# A nanobody on the helix and strands of a biotin ligase

The surface in question is a mixed one: one face of a helix, the strands beside it, and the loops at their edge. It belongs to an archaeal biotin–[acetyl-CoA-carboxylase] ligase, an enzyme that attaches biotin to its carboxylase partner. The sequence shown may be only one domain of the protein.

Target sequence: MKFEIRRYKEVESTNDVAKELAMEGASEGTTVIAEKQTKGRGRYGKQWISPEGGVYLSIVLRPKIDPEESPKITFIAGVAVAKAIRELYNIDAKIKWPNDVLIREKKVCGILTEIKVTDLVNFVILGIGINANVKVEEFPREIREGATSLMKEVGKEIDIDKLIDKVLKNIEFYYSIFKKDGFDRILQEWSKLSATLWRKVRITTKSGTVEGTAIGIDKNGSLIVETSERKIERVIAGECFHL

The binder is a nanobody of 126 residues, which touches this surface with all three of its CDR loops and part of its framework.

Starting nanobody sequence: QVQLVESGGGLVQAGDSLRLSCAASGRTDSIYFMAWFRQAPGKEREFVAAILWLFDVTYYADSVRGRFTISKDNAKNTVNLRMNSLKSEDTAIYYCAALEFTLKKDLPIEEIYLYWGQGTQVTVSS

Predicted structure:
């Protein structure tokens, strides 16, 4: 896969720009990068705060997968970003299921995967937001204490282009492994980087709340939770809170 | 399908070391994790240590990190827990657990099973 970079100063959402390009037939690897977003999105209708200084990018992917396999792309991105941070800055970046990258329990990166389906997945928009040189103290109060930035953790301004290059190289590497050898190797790398496995968690889903010990990830990226009754529950999607 | 047999429990003094073993038998080629849990009287069962079977990646509860070591013996399908610098608060029944993924020909998704051993008592006297 080769990346075809489209740079913007400001967009509403890089995912929306990438989706429009994909609908017009843009090839796999088409990558939208913006310096800021005015309507950055997180999961479940939440906003991703996207001031100048962060990394905001979206990649068009065209994997041959069923819709229920789309969470696997989020795992690829989590591994790619966590590894990039570790390799560039020697910082213990970990992954919170399903889509957050953390440094010392604080969110530094969010991942939002959106799909277009006909019979199979037509394309995937892989959105990645990284708090690189952002000032977390200027974030809305309700998310400020749970957030960090690479600038804050490193103690100096970081080279955004170097970070983007490393993230894209890691995505290419792990996406090629996924296409060739399947999800098992991605899941193994993800497990090594997990902040969620073997932790007490509460997951809020559309159908209610699941609480227990996170003991595994299934072949499609669902969280496996051991409840207090020596039973397991399989959670496909939800908001995970580490307890 | 998977059967777990713990061994190595006993009575020891604070500061001593002890080694627990858990042997897995049956259909062991689909084990994903093996883990140790413990339960002291009047307390909830708590996680102690786990190992990702294929790659020897290990996880520890904060209360045991640096004192306990989980390892595996592939030849015998056995997971071991070496417990050093034991404290009275380590007194508990220790349970082995295994998480298995099983594919069946007629199912589009894997079946997931969590197996438990019967437990082995560890008592640490002051």
């Amino acid at each position: 896969m080769k990346f075809e970079i489209r740079r913007y100063k400001e967009v509403e959402s890089t995912n929306d720009v990438a989706k429009e390009l994909a609908m017009e037939g843009a090839s796999e690897g088409t990558t939208v990068i913006a310096e800021k977003q005015t309507k950055g999105r997180g999961r479940y209708g939440k906003q991703w705060i996207s001031p100048e200084g962060g990394v905001y990018l979206s990649i068009v992917l065209r994997p041959k997968i069923d819709p229920e396999e789309s969470p696997k792309i989020t795992f690829i991105a989590g591994v790619a970003v966590a590894k990039a941070i570790r390799e560039l800055y020697n910082i213990d970046a970990k992954i919170k299921w399903p889509n957050d990258v953390l440094i010392r329990e604080k969110k530094v990166c969010g991942i939002l995967t959106e799909i277009k389906v006909t019979d199979l997945v037509n394309f995937v928009i892989l959105g990645i937001g990284i708090n690189a040189n952002v000032k977390v103290e200027e974030f809305p109060r309700e998310i400020r204490e749970g957030a960090t930035s690479l600038m804050k953790e490193v103690g100096k301004e970081i080279d955004i282009d170097k970070l983007i290059d490393k993230v894209l190289k890691n995505i290419e590497f792990y996406y090629s492994i996924f296409k060739k050898d399947g999800f098992d190797r991605i899941l193994q790398e993800w497990s090594k980087l997990s902040a969620t496995l073997w932790r007490k968690v509460r997951i809020t889903t559309k159908s209610g709340t699941v609480e227990g010990t996170a003991i595994g990830i299934d072949k499609n990226g669902s969280l496996i939770v051991e409840t207090s009754e020596r039973k397991i529950e399989r959670v496909i999607a939800g908001e995970c809170f580490h307890l | 399908q998977v059967q777990l047999v713990e061994s190595g429990g006993g009575l020891v003094q604070a500061g001593d070391s002890l080694r627990l073993s858990c042997a897995a038998s049956g259909r062991t080629d689909s084990i994903y994790f093996m883990a140790w849990f413990r339960q002291a009287p009047g307390k909830e069962r708590e996680f102690v240590a786990a190992i990702l079977w294929l790659f020897d990646v290990t996880y520890y509860a904060d209360s045991v990190r640096g004192r306990f070591t989980i390892s595996k013996d592939n030849a015998k399908n056995t997971v071991n827990l070496r417990m050093n610098s034991l404290k009275s608060e380590d007194t508990a029944i220790y349970y082995c657990a295994a998480l298995e993924f099983t594919l069946k020909k007629d199912l589009p998704i894997e079946e997931i099973y969590l197996y438990w051993g019967q437990g082995t008592q560890v008592t640490v006297s002051s």

Both the structures and the outcomes described here are computed by a prediction model, and no assay has tested any of them. Residues are numbered sequentially along each chain, so nanobody positions may differ from those of standard antibody schemes.

On the target, the helix contributes D184, L187, Q188, S191 and K192. L197 and W198 follow, and then come the strand residues I215, G216, I217, D218, I224, E226, I232 and R234. K219, N220 and R230 lie in loops. The site is therefore greasy in the middle, with charged and polar groups around it. In the starting model, the nanobody's CDR2 lies on the helix, its CDR3 covers the strands, and several of its residues gather around target W198.

## The helix edge and the strands

The first mutant carries Y59→F, at the end of CDR2. In the starting design, Y59 hydrogen-bonds to the backbone of target S191 and packs against target L197 and W198. In silico, the mutant performs on a par with the starting design, which remains the best design so far. F59 keeps the packing on L197 and W198 but has no hydroxyl to make the hydrogen bond. The retained aromatic contact probably compensates, even though L114 of the binder also loses its packing on target I215 and E226.

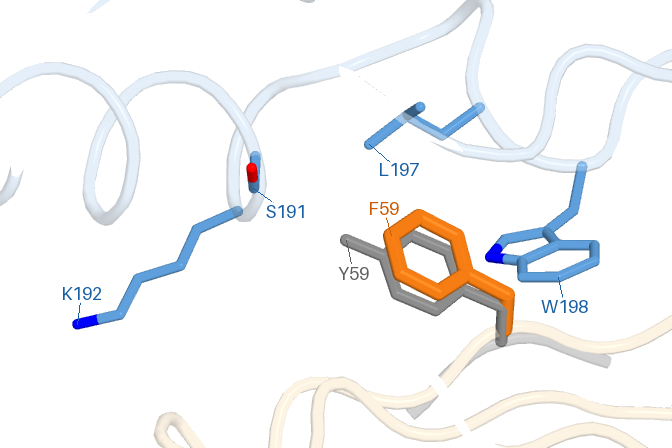
Close-up of Y59→F, with the old side chain in gray, the new one in orange and target residues S191, K192, L197 and W198 in blue. These views use one predicted model apiece and draw its polar contacts as dashes; the text counts only contacts that most of the models share.

The next mutant combines two CDR3 substitutions, F101→S and P108→Q. F101 packs on target I217, D218 and I224, while the backbone of P108 hydrogen-bonds to target K219. This mutant underperforms the best design so far by a wide margin in silico, and it is not carried forward. The model cannot place either new residue with confidence, so there are no new contacts to interpret. Serine is too small and polar to replace a phenylalanine's greasy packing, which may contribute, but the two substitutions are not separated.

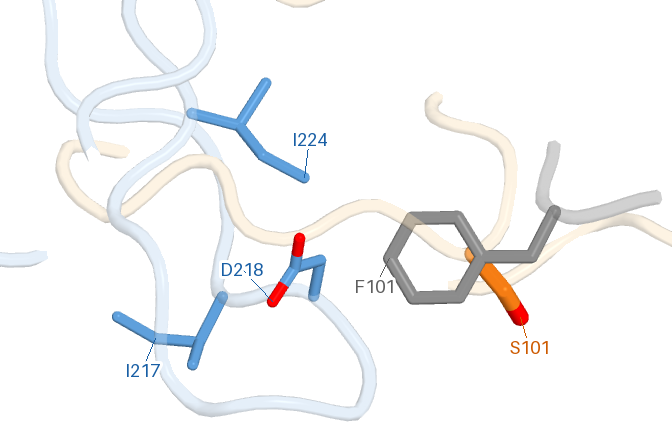
Close-up of F101→S, laid onto the earlier design's pose, with target residues I217, D218 and I224.

I112→V trims a CDR3 side chain that packs on target I224, I232 and R234. Against the best design so far, still the starting one, the mutant is neither better nor worse in silico, and the design stays unchanged. V112 holds on to I224 and I232 but lets go of R234. Valine is slightly smaller yet still hydrophobic, which likely explains why so little changes.

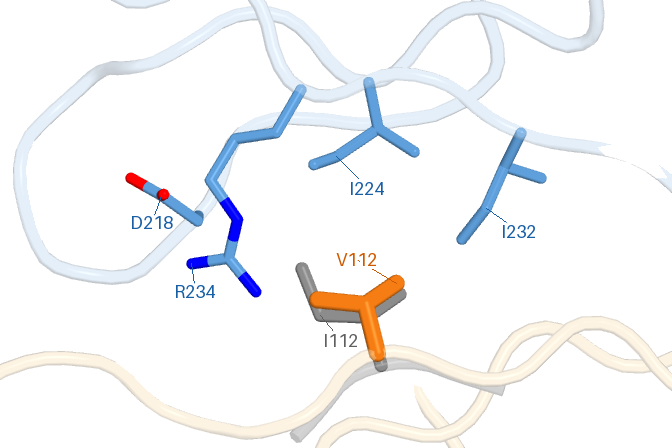
Close-up of I112→V, with target residues D218, I224, I232 and R234.

Y59→I returns to the end of CDR2, where the tyrosine of the best design so far bonds to the backbone of target S191 and packs on L197 and W198. Here the mutant falls far behind in silico, and Y59 stays. No confident placement emerges for I59. Isoleucine has neither an aromatic ring nor a polar group to offer, and the absence of both is a plausible reason.

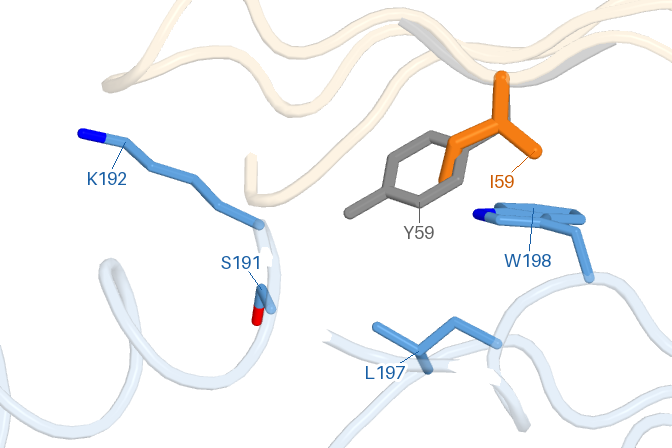
Close-up of Y59→I, laid onto the earlier design's pose, with target residues S191, K192, L197 and W198.

## Around the target's tryptophan

F33→S replaces a large CDR1 ring that packs on target W198 and I215. The mutant outperforms the best design so far in silico, so S33 is carried forward. The new serine makes only marginal contact with those same two residues. Lost packing cannot explain a gain; perhaps a small, polar side chain is simply better suited to this spot than a bulky greasy one.

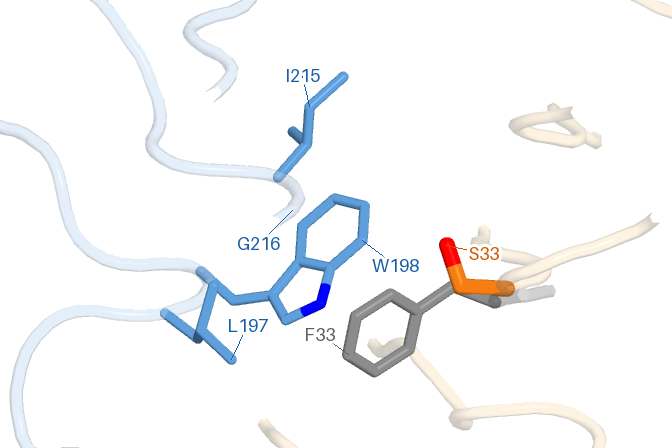
Close-up of F33→S, with target residues L197, W198, I215 and G216.

Now built on the S33 design, the next mutant pairs A50→Y in CDR2 with F101→Y in CDR3. A50 is a small residue packed against target W198, and F101 covers target I217, D218 and I224. In silico the pair underperforms severely, and the S33 design remains the best so far. Neither tyrosine is placed with confidence. Tyrosine is far larger than alanine, so crowding at position 50 is one possibility, but the added hydroxyl at position 101 cannot be ruled out.

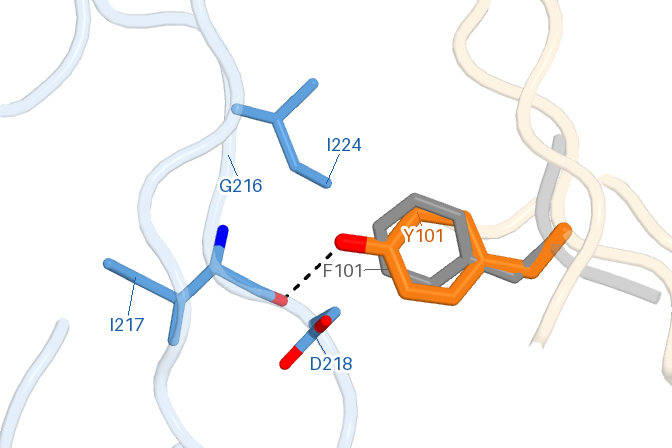
Close-up of F101→Y, with target residues G216, I217, D218 and I224.

## CDR2 beside the helix

L54→K exchanges a greasy side chain for a positively charged one at a CDR2 position that has no lasting contact with the target. The mutant outperforms the best design so far in silico, and K54 joins S33 in the design. K54 makes no lasting contact of its own, although neighbouring F55 now also packs on target L187. The contacts leave the gain largely unexplained; a lysine may simply be more at ease than a leucine where nothing greasy covers it.

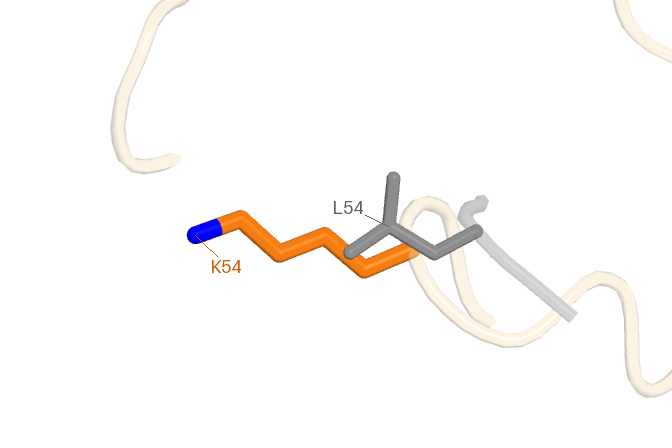
Close-up of L54→K, with no target residue close enough to be drawn.

The following mutant brings together V57→I in CDR2 and Y113→K in CDR3. V57 packs on target K192, while Y113 only grazes target I232. Once more the in silico comparison favors the mutant, which outperforms the best design so far and replaces it, with both substitutions kept. I57 still packs on K192 and now reaches S191 as well, whereas K113 touches I232 as lightly as the tyrosine did. The longer isoleucine offers slightly more surface to the helix, but how much each substitution contributes is unknown.

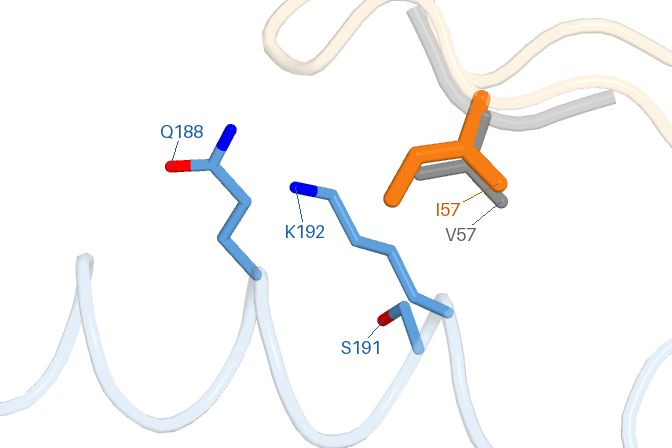
Close-up of V57→I, with target residues Q188, S191 and K192.

## CDR1 and its neighbors over the strands

S33→T adds a methyl group to the CDR1 serine, which lies lightly against target W198 and I215. In silico the mutant ties with the best design so far, and S33 stays. T33 packs more firmly on W198, but Y32 of the binder gives up its packing on target G216. Threonine is still small and polar, in keeping with so modest an effect.

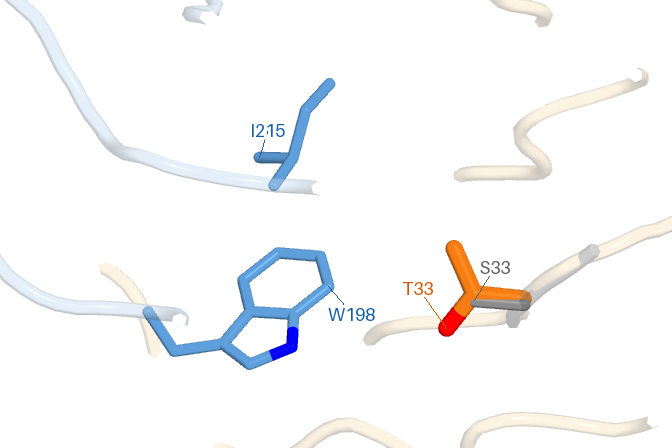
Close-up of S33→T, with target residues W198 and I215.

A50→F and F55→Y come together in the next mutant, both in CDR2. In the best design so far, A50 packs on target W198 and F55 on target L187 and Q188. The mutant underperforms in silico, and the deficit is large, so neither substitution is kept. F50 still packs on W198; Y55 keeps Q188, loses L187 and gains a hydrogen bond to target D184. That new bond does not rescue the design. A bulky ring in place of alanine may strain its surroundings, though the two changes cannot be told apart.

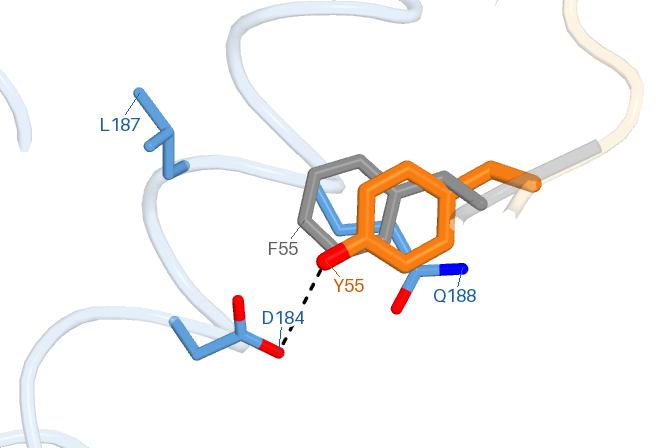
Close-up of F55→Y, with target residues D184, L187 and Q188.

Y32→Q alters a CDR1 tyrosine that packs on target G216 and hydrogen-bonds to the backbone of target I217. The mutant comes out level with the best design so far in silico, and Y32 remains. Q32 finds no lasting contact with the target. The visible contacts do not explain the tie, but they suggest that what Y32 touches adds little to the predicted binding.

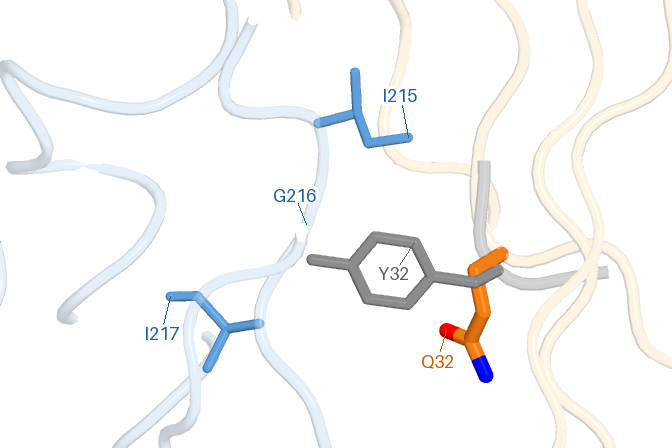
Close-up of Y32→Q, with target residues I215, G216 and I217.

Next, S33→H in CDR1 is paired with L99→F in CDR3. S33 has its light touch on target W198 and I215, and L99 packs on I215. Compared with the best design so far, the mutant underperforms drastically in silico and is dropped. On paper it gains contacts: H33 packs on W198 and hydrogen-bonds to the backbone of I215, while F99 packs on W198, I215 and I232. Meanwhile, Y32 loses its contacts with G216 and I217, and F101 loses its packing on I217. Two larger side chains probably crowd their neighbors, but the blame cannot be divided between them.

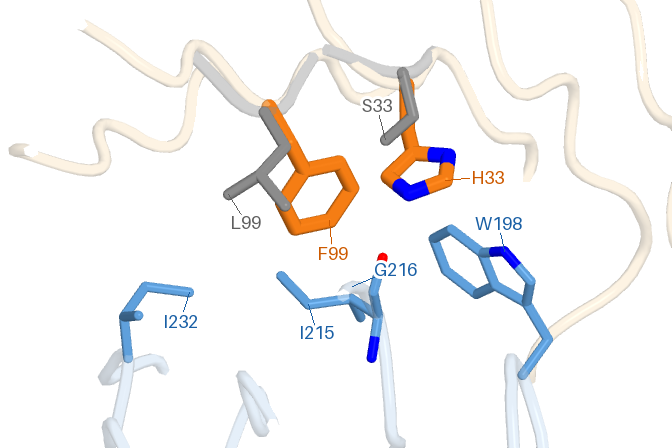
Close-up of L99→F and S33→H, with target residues W198, I215, G216 and I232.

## The far strands and back to the helix

I112→F puts a ring where the best design so far has an isoleucine packed on target I224, I232 and R234. The mutant underperforms in silico, clearly though not drastically, and I112 stays. F112 packs on D218 and I224 but leaves I232 and R234, and binder residue F101 loses its packing on I217, D218 and I224. The larger ring likely competes with F101 for the same space.

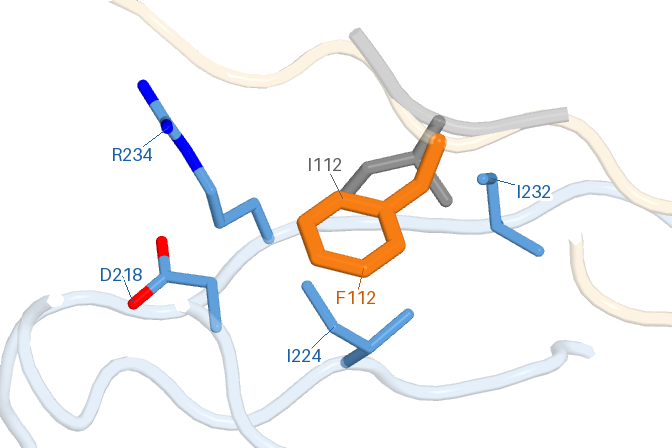
Close-up of I112→F, with target residues D218, I224, I232 and R234.

Y59→R places a long, charged side chain at the end of CDR2, where the tyrosine bonds to the backbone of target S191 and packs on L197 and W198. In silico this mutant and the best design so far are evenly matched, and Y59 is retained. R59 hydrogen-bonds to the backbone of S191, K192 and S194 and still packs on W198, though no longer on L197. Its extra polar contacts plausibly make up for the missing ring.

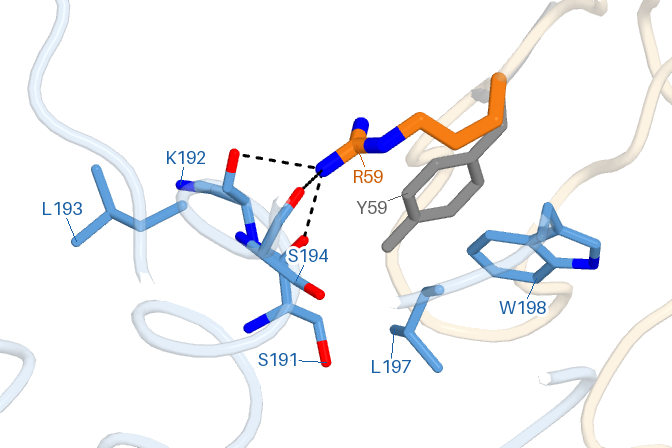
Close-up of Y59→R, with target residues S191, K192, L193, S194, L197 and W198.

The last mutant joins S33→Y in CDR1 to L52→F in CDR2. Both original residues touch the target only lightly, S33 at W198 and I215, L52 at S191 and W198. The mutant underperforms the best design so far in silico, and the design is left as it was. Y33 packs on W198, I215 and G216, and F52 packs on S191. In exchange, Y32 loses G216, F55 loses L187 and I57 loses S191. Added bulk seems to displace neighboring side chains, but which ring matters more is unresolved.

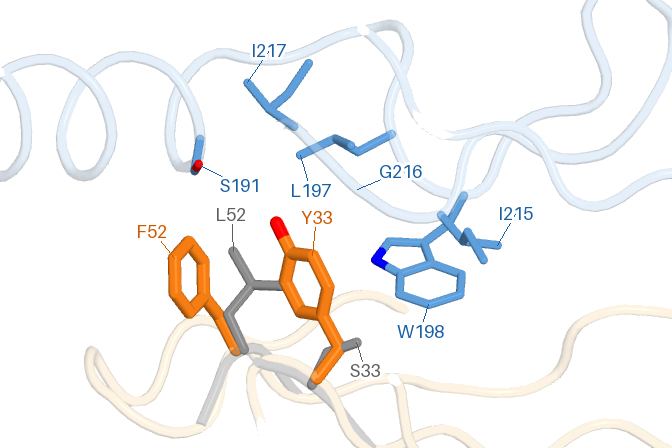
Close-up of S33→Y and L52→F, with target residues S191, L197, W198, I215, G216 and I217.

## The assembled interface

The overall best design is therefore the one carrying F33→S, L54→K, V57→I and Y113→K. It outperforms the starting nanobody by a large margin in silico, and its interface is modelled with confidence. In this final model, K54 forms a salt bridge with target D184, a contact not seen when the lysine first came in.

Final nanobody sequence: QVQLVESGGGLVQAGDSLRLSCAASGRTDSIYSMAWFRQAPGKEREFVAAILWKFDITYYADSVRGRFTISKDNAKNTVNLRMNSLKSEDTAIYYCAALEFTLKKDLPIEEIKLYWGQGTQVTVSS

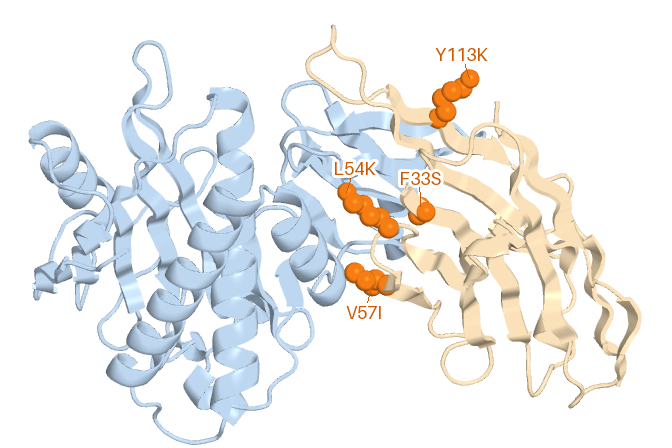
The whole final complex, with the target in pale blue, the binder in pale orange and the side chains that differ from the start shown as orange spheres.

## What this surface asks of a binder

The predictions favor a greasy CDR3 over the target's strands. I112 should stay a mid-sized aliphatic: valine serves equally well, while phenylalanine costs performance and disturbs F101. F101 itself packs on I217, D218 and I224, and both mutants that changed it did far worse, but each carried a second substitution. Keeping it is prudent rather than proven, and the same holds for L99 over I215.

Near target W198, the predictions favor restraint. Position 33 does best with a small polar residue, serine or threonine; phenylalanine is worse in a direct comparison, and histidine and tyrosine appear only in losing pairs. Alanine at position 50 is the safe choice, since both mutants with an aromatic there fell far behind, again with a partner substitution.

Along the helix, position 59 needs either an aromatic ring or a side chain that can hydrogen-bond to the target's backbone. Phenylalanine, tyrosine and arginine all serve, and isoleucine does not. Lysine at position 54 is favored, and its positive charge suits nearby D184. Isoleucine at 57 and lysine at 113 are favored as a pair, with their separate merits unknown. F55 packs well on L187 and Q188, though its replacement was never tested alone. Position 32 is tolerant, accepting glutamine without a predicted penalty.

The broader caution is that more contact is not always better. Several larger side chains gained contacts of their own while their neighbors lost theirs, and those mutants underperformed. On this surface, the predictions favor side chains that fit beside their neighbors over those that simply reach more of the target.